# Reading the interface of a minibinder against HisH

We start with a 91-residue minibinder that rests mainly on its second helix against the target, the imidazole glycerol phosphate synthase subunit HisH from Pseudoalteromonas.

Target sequence: MIAIINTGCANINSVRFAFERLGEQVEVITDPNKLKEFERAVLPGVGHASVAMQRLIDNDWQAAISSFDKPLLGICLGMQLMCDKTEEGSVETLSIIPGQLKALESNQLTLPHMGWNSLNIKTNHPIFEGINESDQVYYVHSFAHVPNKYTVATSDYGTEFSAIIAKDNFIGMQFHPEKSADVGERLLKNFLAL

Starting design: GEISKEELVEIMKEMVEKFKEKLKEEGKDVSEITVDDEENTFYVPKKYADDFLYFLLEMTDEYEDKPIELLKAFGKVIKNYSKDGYYVIKV

In silico complex, binder last:
């Protein structure tokens, strides 16, 4: 059973459908006290970091997410919220996976970064089972985690940024695996196998 | 299975109009979101650019038989321009 954390963000259905297509039972939850009952959790998100963080605080999600000891996947904004801080609105975030989000520097490229881009695999993390070098995933973002020792894959859009970060049971994907076709589906299967 | 240029232009017009309606319901000014029909070019102020792109991504679920082809078509024909306060899309 997978919990999808619903803090009022709009994109939950695409993520729910992706896991249901993989044969999983999914529950969208709003009560943080229920989170510990699940085998896996997903923190999705789109939109502005300040609004999303305020909703997490107002609904008492910080401790529940931070103390979750089974696999938890943050997607797009959800990944960013697990980091230390973001330049988007100058917001402090959950501090689960060290690092900060900075605006992408792309003087010759447009923002937001929208489209397919290659993964540069940096480690042999189990998330990469059946994933090839330079497989492509779908991005829509203007801020990115600066690569550090928790970065397990990168992409390049004018500068190198973290595509996937991981620490202990926490995994973040800056792209949208639910929109990334066969590569995205494989990544979600690999998350389910952790 | 590719989406034609003409079909993509019509889909993009529909999505821009739906996005404008969403912004109007939120009490926001949509006068800066414009279309050049002769050049199939759409102009979205940078302040709405992220919201517009997330709206496009969400709306692909309404094209159940073509969501991945639509995303690929967007990547082929949409120009991600940064221009003096506008995100410019040329189909």
């Amino acid at each position: 059973m997978i919990a999808i954390i619903n803090t009022g963000c709009a994109n939950i259905n695409s993520v729910r459908f992706a896991f249901e297509r993989l044969g999983e039972q999914v529950e969208v939850i709003t009560d943080p006290n229920k989170l510990k009952e699940f085998e896996r959790a997903v923190l999705p998100g789109v939109g502005h970091a300040s609004v999303a963080m305020q909703r997490l605080i107002d609904n008492d999600w910080q401790a529940a997410i931070s103390s979750f000891d089974k696999p938890l996947l943050g997607i797009c904004l959800g990944m960013q919220l697990m980091c230390d801080k973001t330049e988007e609105g100058s917001v402090e975030t959950l501090s689960i996976i060290p690092g900060q989000l900075k605006a992408l520097e792309s003087n010759q490229l447009t923002l937001p970064h929208m489209g397919w881009n290659s993964l540069n695999i940096k480690t042999n993390h189990p998330i990469f089972e059946g994933i090839n070098e330079s497989d492509q995933v779908y991005y829509v973002h203007s801020f990115a985690h600066v690569p550090n020792k928790y970065t397990v894959a990168t992409s390049d859009y004018g500068t190198e940024f973290s595509a996937i970060i991981a620490k202990d049971n926490f995994i973040g994907m800056q792209f949208h695996p639910e929109k990334s076709a066969d590569v995205g589906e494989r990544l979600l299967k690999n998350f389910l196998a952790l | 299975g590719e989406i034609s240029k003409e079909e993509l232009v019509e889909i993009m017009k529909e999505m821009v109009e739906k996005f404008k309606e969403k912004l109007k319901e939120e009490g926001k000014d949509v006068s800066e979101i414009t279309v050049d029909d002769e050049e199939n070019t759409f102009y979205v102020p940078k302040k709405y650019a992220d919201d517009f792109l997330y709206f496009l991504l969400e709306m692909t679920d309404e094209y159940e038989d073509k969501p991945i082809e639509l995303l690929k078509a967007f990547g082929k024909v949409i120009k991600n321009y940064s221009k003096d306060g506008y995100y410019v899309i040329k189909v």

On that helix, L53, Y54 and L57 gather around target V140, while T60 and D61 make polar contacts with target K179. From the third helix, L71 reaches target Y138 and K179, and two binder strands bring N80 and Y87 to the target loop holding T110 and P112.

Nothing here is measured: both the structures and the effects of mutations come from computational prediction. Each design mutates the best binder so far, which we call the template, and is compared with it.

## Y54I + D61Y

Y54I + D61Y renders the binder far less potent in predicted binding. In the template, Y54 lies against target V46 and V140 and hydrogen-bonds to the V140 backbone. D61 hydrogen-bonds to target S14 and forms a salt bridge with K179. Isoleucine lacks tyrosine's reach, and tyrosine lacks aspartate's charge, so either change could matter. The variant cannot be placed reliably, and the template stays.

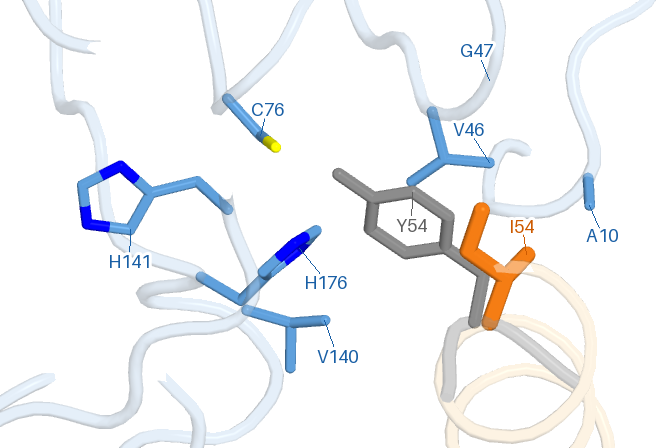
Y54I near target V46, V140 and H176, with the old side chain gray, the new one orange and target residues blue. Each close-up shows one of several predicted models, with close polar atoms joined by dashes; the description keeps to bonds found in a majority of the models.

## Y54N + Y87W

For the binder carrying Y54N + Y87W, predicted association is disfavored relative to the template. Asparagine offers little greasy surface to the target valines that Y54 covers, and tryptophan puts a bulkier ring where Y87 meets target P112. The binding mode is too uncertain to tell whether either explains the loss. We keep neither.

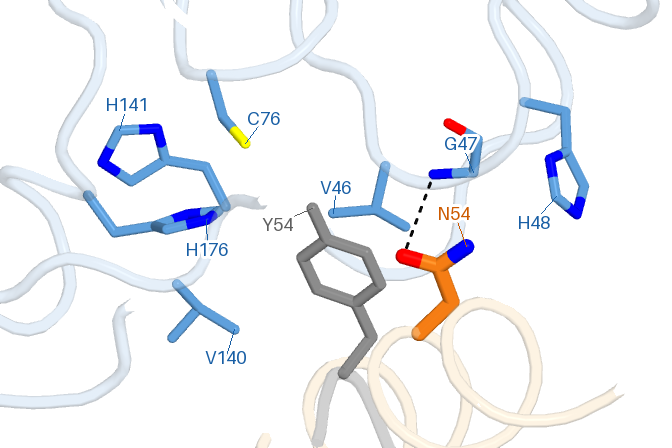
Y54N beside target V46, G47 and V140.

## F74H + Y87G

The binder with F74H + Y87G is predicted to be a much weaker hit than the template. F74 only grazes target M114 and Y138, so its ring may mostly support the binder's own fold, where histidine would be more polar. Glycine removes the side chain that meets target P112. No dependable complex emerges, and both mutations are dropped.

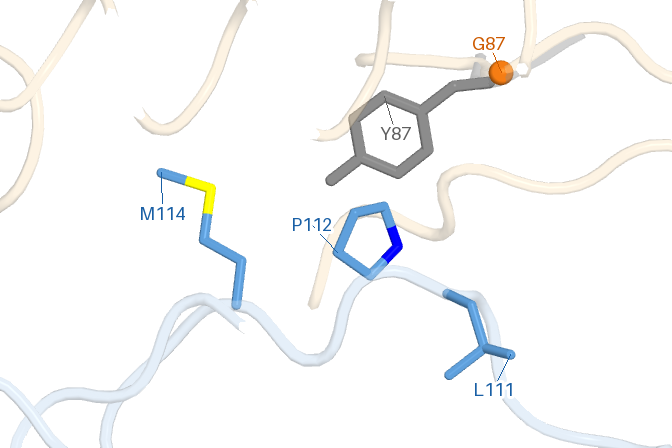
Y87G near target L111, P112 and M114, with the variant overlaid on the earlier pose.

## D61N + Y81E

D61N + Y81E leaves the binder neither more nor less potent in the prediction. N61 gives up the salt bridge but hydrogen-bonds to both target S14 and K179, suggesting that a small polar group can serve here without a charge. E81 loses the tyrosine's faint touch on target T110. Elsewhere, binder L71 gains a backbone hydrogen bond, while N80 loses one and L53 loses its contact with target V140. The template is unchanged.

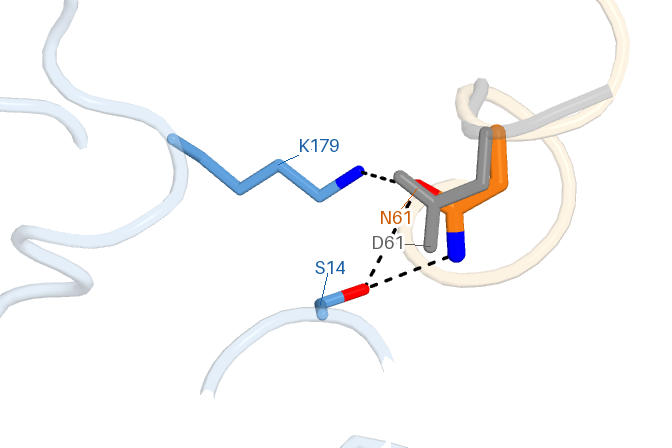
D61N with target S14 and K179.

## A49L + L57K

With A49L + L57K, modelled association is strongly disfavored relative to the template. L57 sits among target Y138, V140, H176 and K179, and lysine would bring a positive charge into that partly greasy pocket, beside another lysine. A49 has no lasting target contact, though leucine might crowd its surroundings. Without a trustworthy pose we cannot separate the two, and both are set aside.

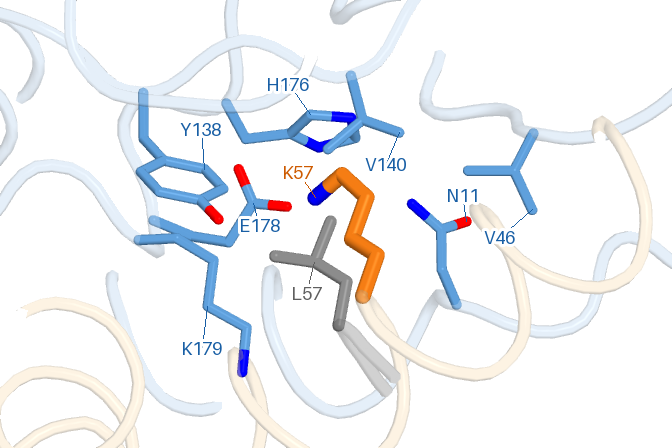
L57K among target Y138, V140, H176 and K179, with the variant overlaid on the earlier pose.

## V30I + K66H

V30I + K66H gives a predicted hit comparable to the template. Both positions lie in binder loops and make no consistent target contact before or after. Farther away, binder I78 picks up target M114 and L71 gains a backbone hydrogen bond to target Y138, while N80 lets go of target T110. We stay with the template.

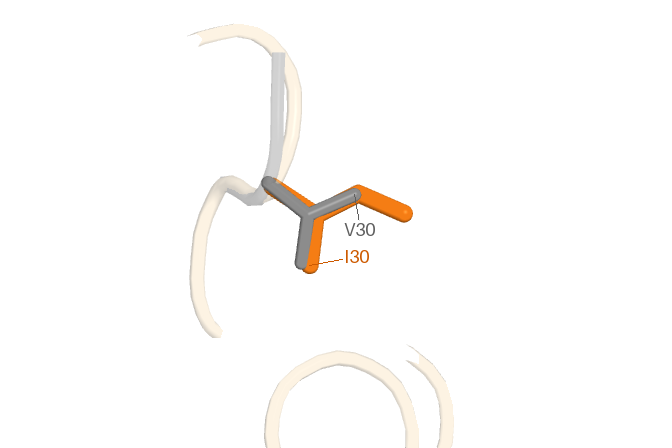
V30I, with the old binder overlaid on the new pose and no target residue close enough to show.

## D61Y + F74M + Y81T

D61Y + F74M + Y81T makes the binder much less potent by prediction. Tyrosine again replaces the small partner of target S14 and K179, and two rings that brush the target disappear. The variant's position is unresolved. Both designs with D61Y fall sharply while the one with D61N holds level, which hints that bulk is the trouble, although other mutations accompany each. Nothing carries forward.

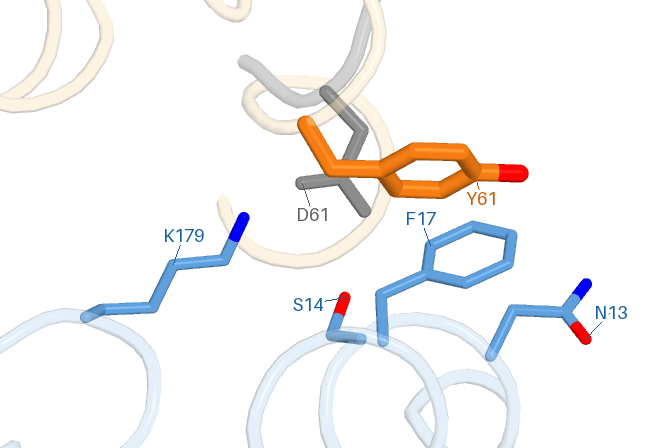
D61Y near target N13, S14, F17 and K179.

## D50Y + L57Y + E58Q

For the binder carrying D50Y + L57Y + E58Q, computed association is less favorable than the template's. Replacing D50 removes a negative charge near target E88, but also the group that hydrogen-bonds to target S142. Tyrosine may be too large for the pocket around L57, while E58 has only a glancing contact with target A10 to lose. The model settles on no clear arrangement, and we retain the template.

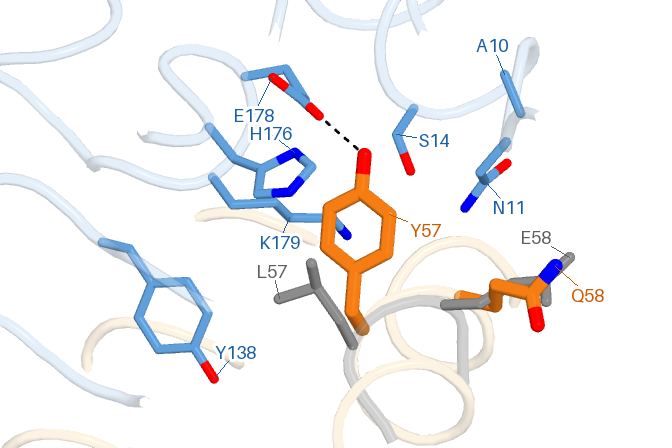
L57Y and E58Q near target A10, N11, Y138, H176 and K179.

## A49L + F74G

The binder with A49L + F74G is expected to be a far weaker hit. Neither original residue has much target contact, and the variant has no reliable placement, so contacts do not explain this. Glycine could hollow out the binder and loosen its third helix. Every design altering F74 has fallen sharply, but so has each with A49L. Both mutations are discarded.

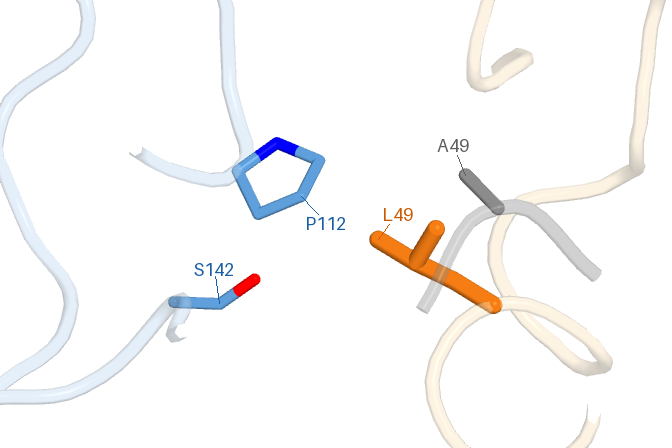
A49L near target P112 and S142.

## L53G + K79P

L53G + K79P renders the binder more potent in predicted binding. L53 had rested against target P112, M114 and V140, and glycine merely skims the last two. In a binder loop, P79 comes lightly against target T110, M114 and Y157, where lysine made no regular contact. Binder I78 and Y87 both gain target M114, while N80 loses target T110.

Perhaps removing leucine lets its neighbors settle closer, or proline stiffens the loop in a useful shape. We cannot credit either alone. This design becomes the template.

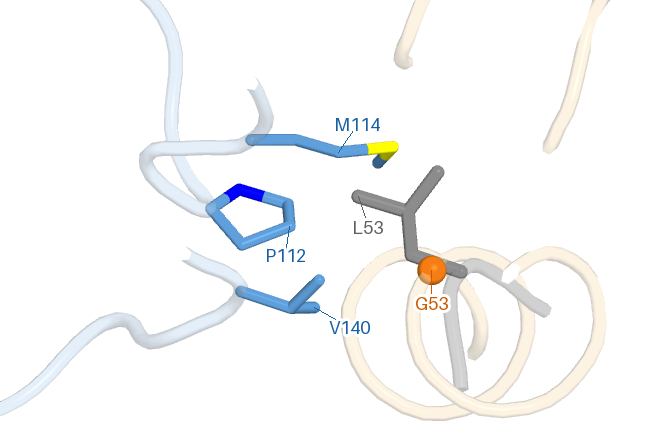
L53G facing target P112, M114 and V140.

## Y54F + Y87F

For Y54F + Y87F, predicted association is on par with the new template. Both mutations remove a hydroxyl and preserve a ring. F54 still covers target V46 and V140, trading G47 for C76. F87 keeps target L111, P112 and M114 but not T110, and binder L56 gains M114. Given the earlier replacements, the rings seem to matter more than their hydroxyls. The template remains as it is.

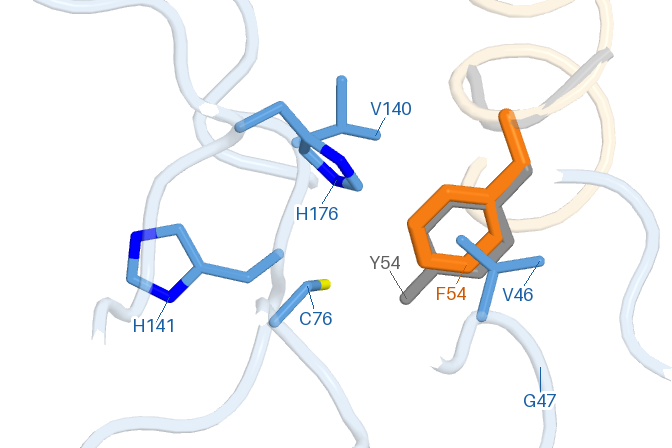
Y54F among target V46, G47, C76 and V140.

## E58L + K72R + Y87F

The binder with E58L + K72R + Y87F is predicted to be a stronger hit than the template. Where glutamate just brushed target A10, leucine lies against both A10 and N11, extending the second helix's footprint. R72 leans on target W116, as lysine did, and its flat charged group suits an aromatic face. F87 holds target L111 and P112 but loses T110 and M114, while binder L56 again gains M114.

The added leucine contact is a plausible source of the gain, though it is never tested alone. All three mutations enter the template.

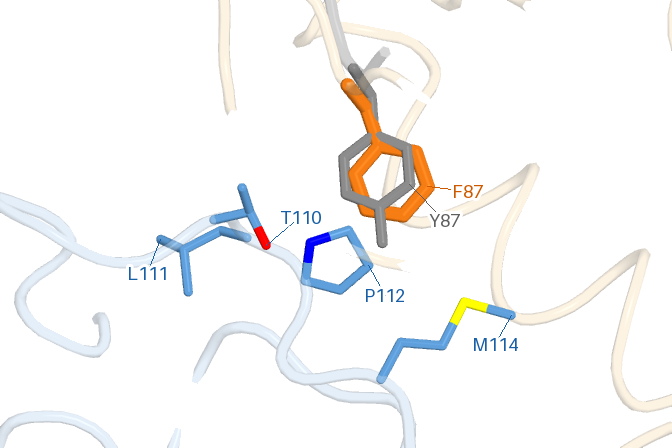
Y87F against target T110, L111, P112 and M114.

## V77I + N80H

V77I + N80H makes the binder far more potent, according to the prediction. The mutated residues themselves explain little: position 77 has no lasting target contact either way, and H80 only just reaches target T110. Next door, however, binder Y81 now rests on T110 and hydrogen-bonds to the backbone of target L111, while I78 releases target M114. The pair may reposition this stretch so that Y81 can engage. Both carry forward.

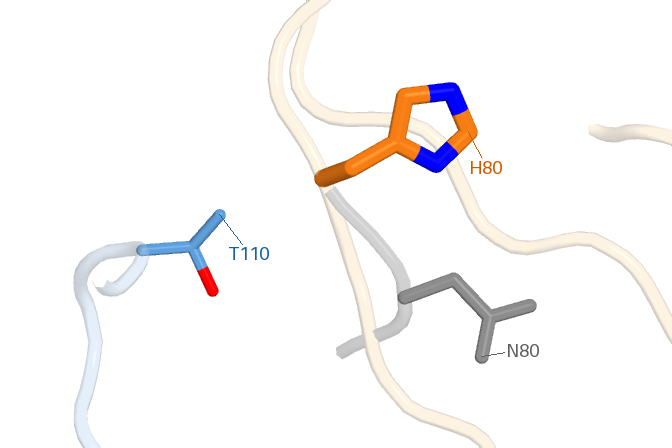
N80H near target T110, with the old binder overlaid on the new pose.

## L57E + L58D + F87E

For the binder carrying L57E + L58D + F87E, predicted association is heavily disfavored relative to the template. E57 keeps leucine's neighbors but puts a negative charge among them, close to target E178. D58 hydrogen-bonds to target N11 and loses A10. E87 scarcely reaches the target stretch from T110 to M114 that phenylalanine covers in the template, and binder Y81 loses its hold as well. Charge repulsion and lost nonpolar contact probably both contribute. We keep the template.

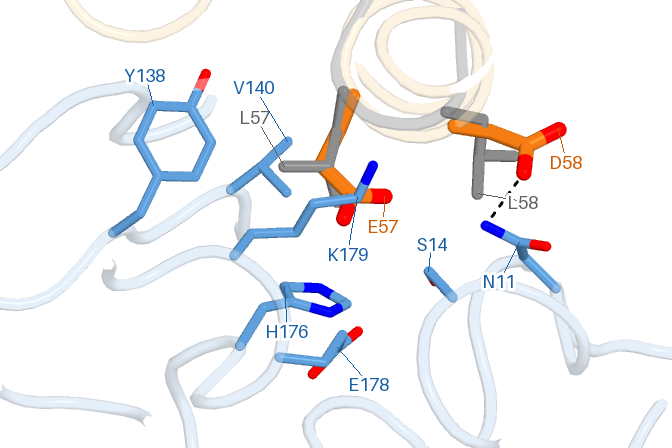
L57E and L58D near target N11, Y138, V140, E178 and K179.

## L71E + Y81V

L71E + Y81V yields a much weaker predicted hit than the template. L71 nestles against target W116, Y138 and K179, with a backbone hydrogen bond to W116. Glutamate, poorly suited to that aromatic surface, only grazes target S14, R21, E178 and K179. V81 still meets target T110 but loses the hydrogen bond to L111.

The whole binder shifts. L58 and D61 find new contacts, but L56 leaves target M114, and L57 loses target Y138 and its backbone bond to K179. Neither mutation is kept.

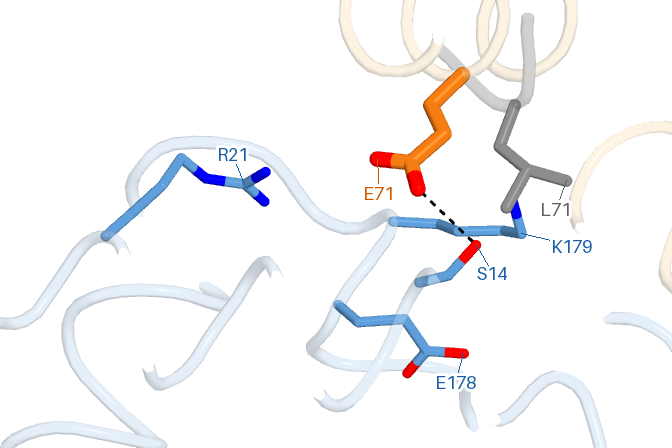
L71E near target S14, R21, E178 and K179, with the old binder overlaid on the new pose.

## What this target wants

The best design carries L53G + E58L + K72R + V77I + K79P + N80H + Y87F. It is predicted to bind far better than the start, with a confidently modelled interface.

Final design: GEISKEELVEIMKEMVEKFKEKLKEEGKDVSEITVDDEENTFYVPKKYADDFGYFLLLMTDEYEDKPIELLRAFGKIIPHYSKDGYFVIKV

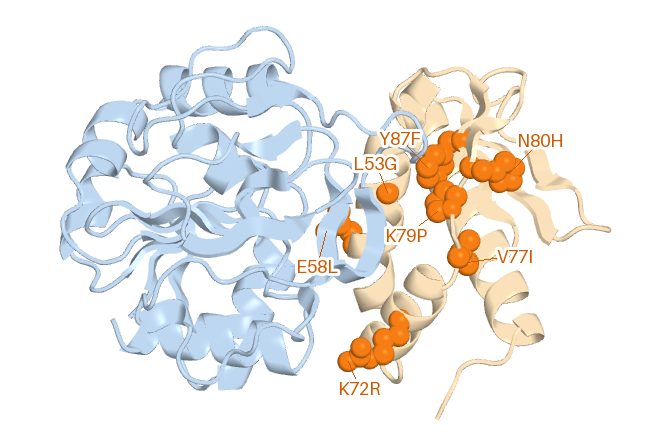
The final complex, with the target pale blue, the binder pale orange and side chains that differ from the start as orange spheres.

The predictions favor a largely nonpolar second helix: an aromatic ring at binder position 54 over target V46 and V140, leucine at 57 beside target Y138 and H176, and leucines at 56 and 58 reaching target M114 and A10. Glycine is accommodated at 53. At the edge, they favor small polar partners for target K179, with threonine at 60 and aspartate or asparagine at 61.

On the third helix, the favored design sets L71 and R72 against target W116. It covers the target stretch from T110 to M114 with P79, a hydrogen-bonding Y81 and a tyrosine-sized ring at 87, here phenylalanine, with I77 and H80 possibly helping to position Y81.

The predictions disfavor designs that put charge at binder positions 57, 71 or 87, remove the rings at 54 or 74, or add bulk at 49 or 61. Because mutations always arrive in combination, each of these preferences remains an inference.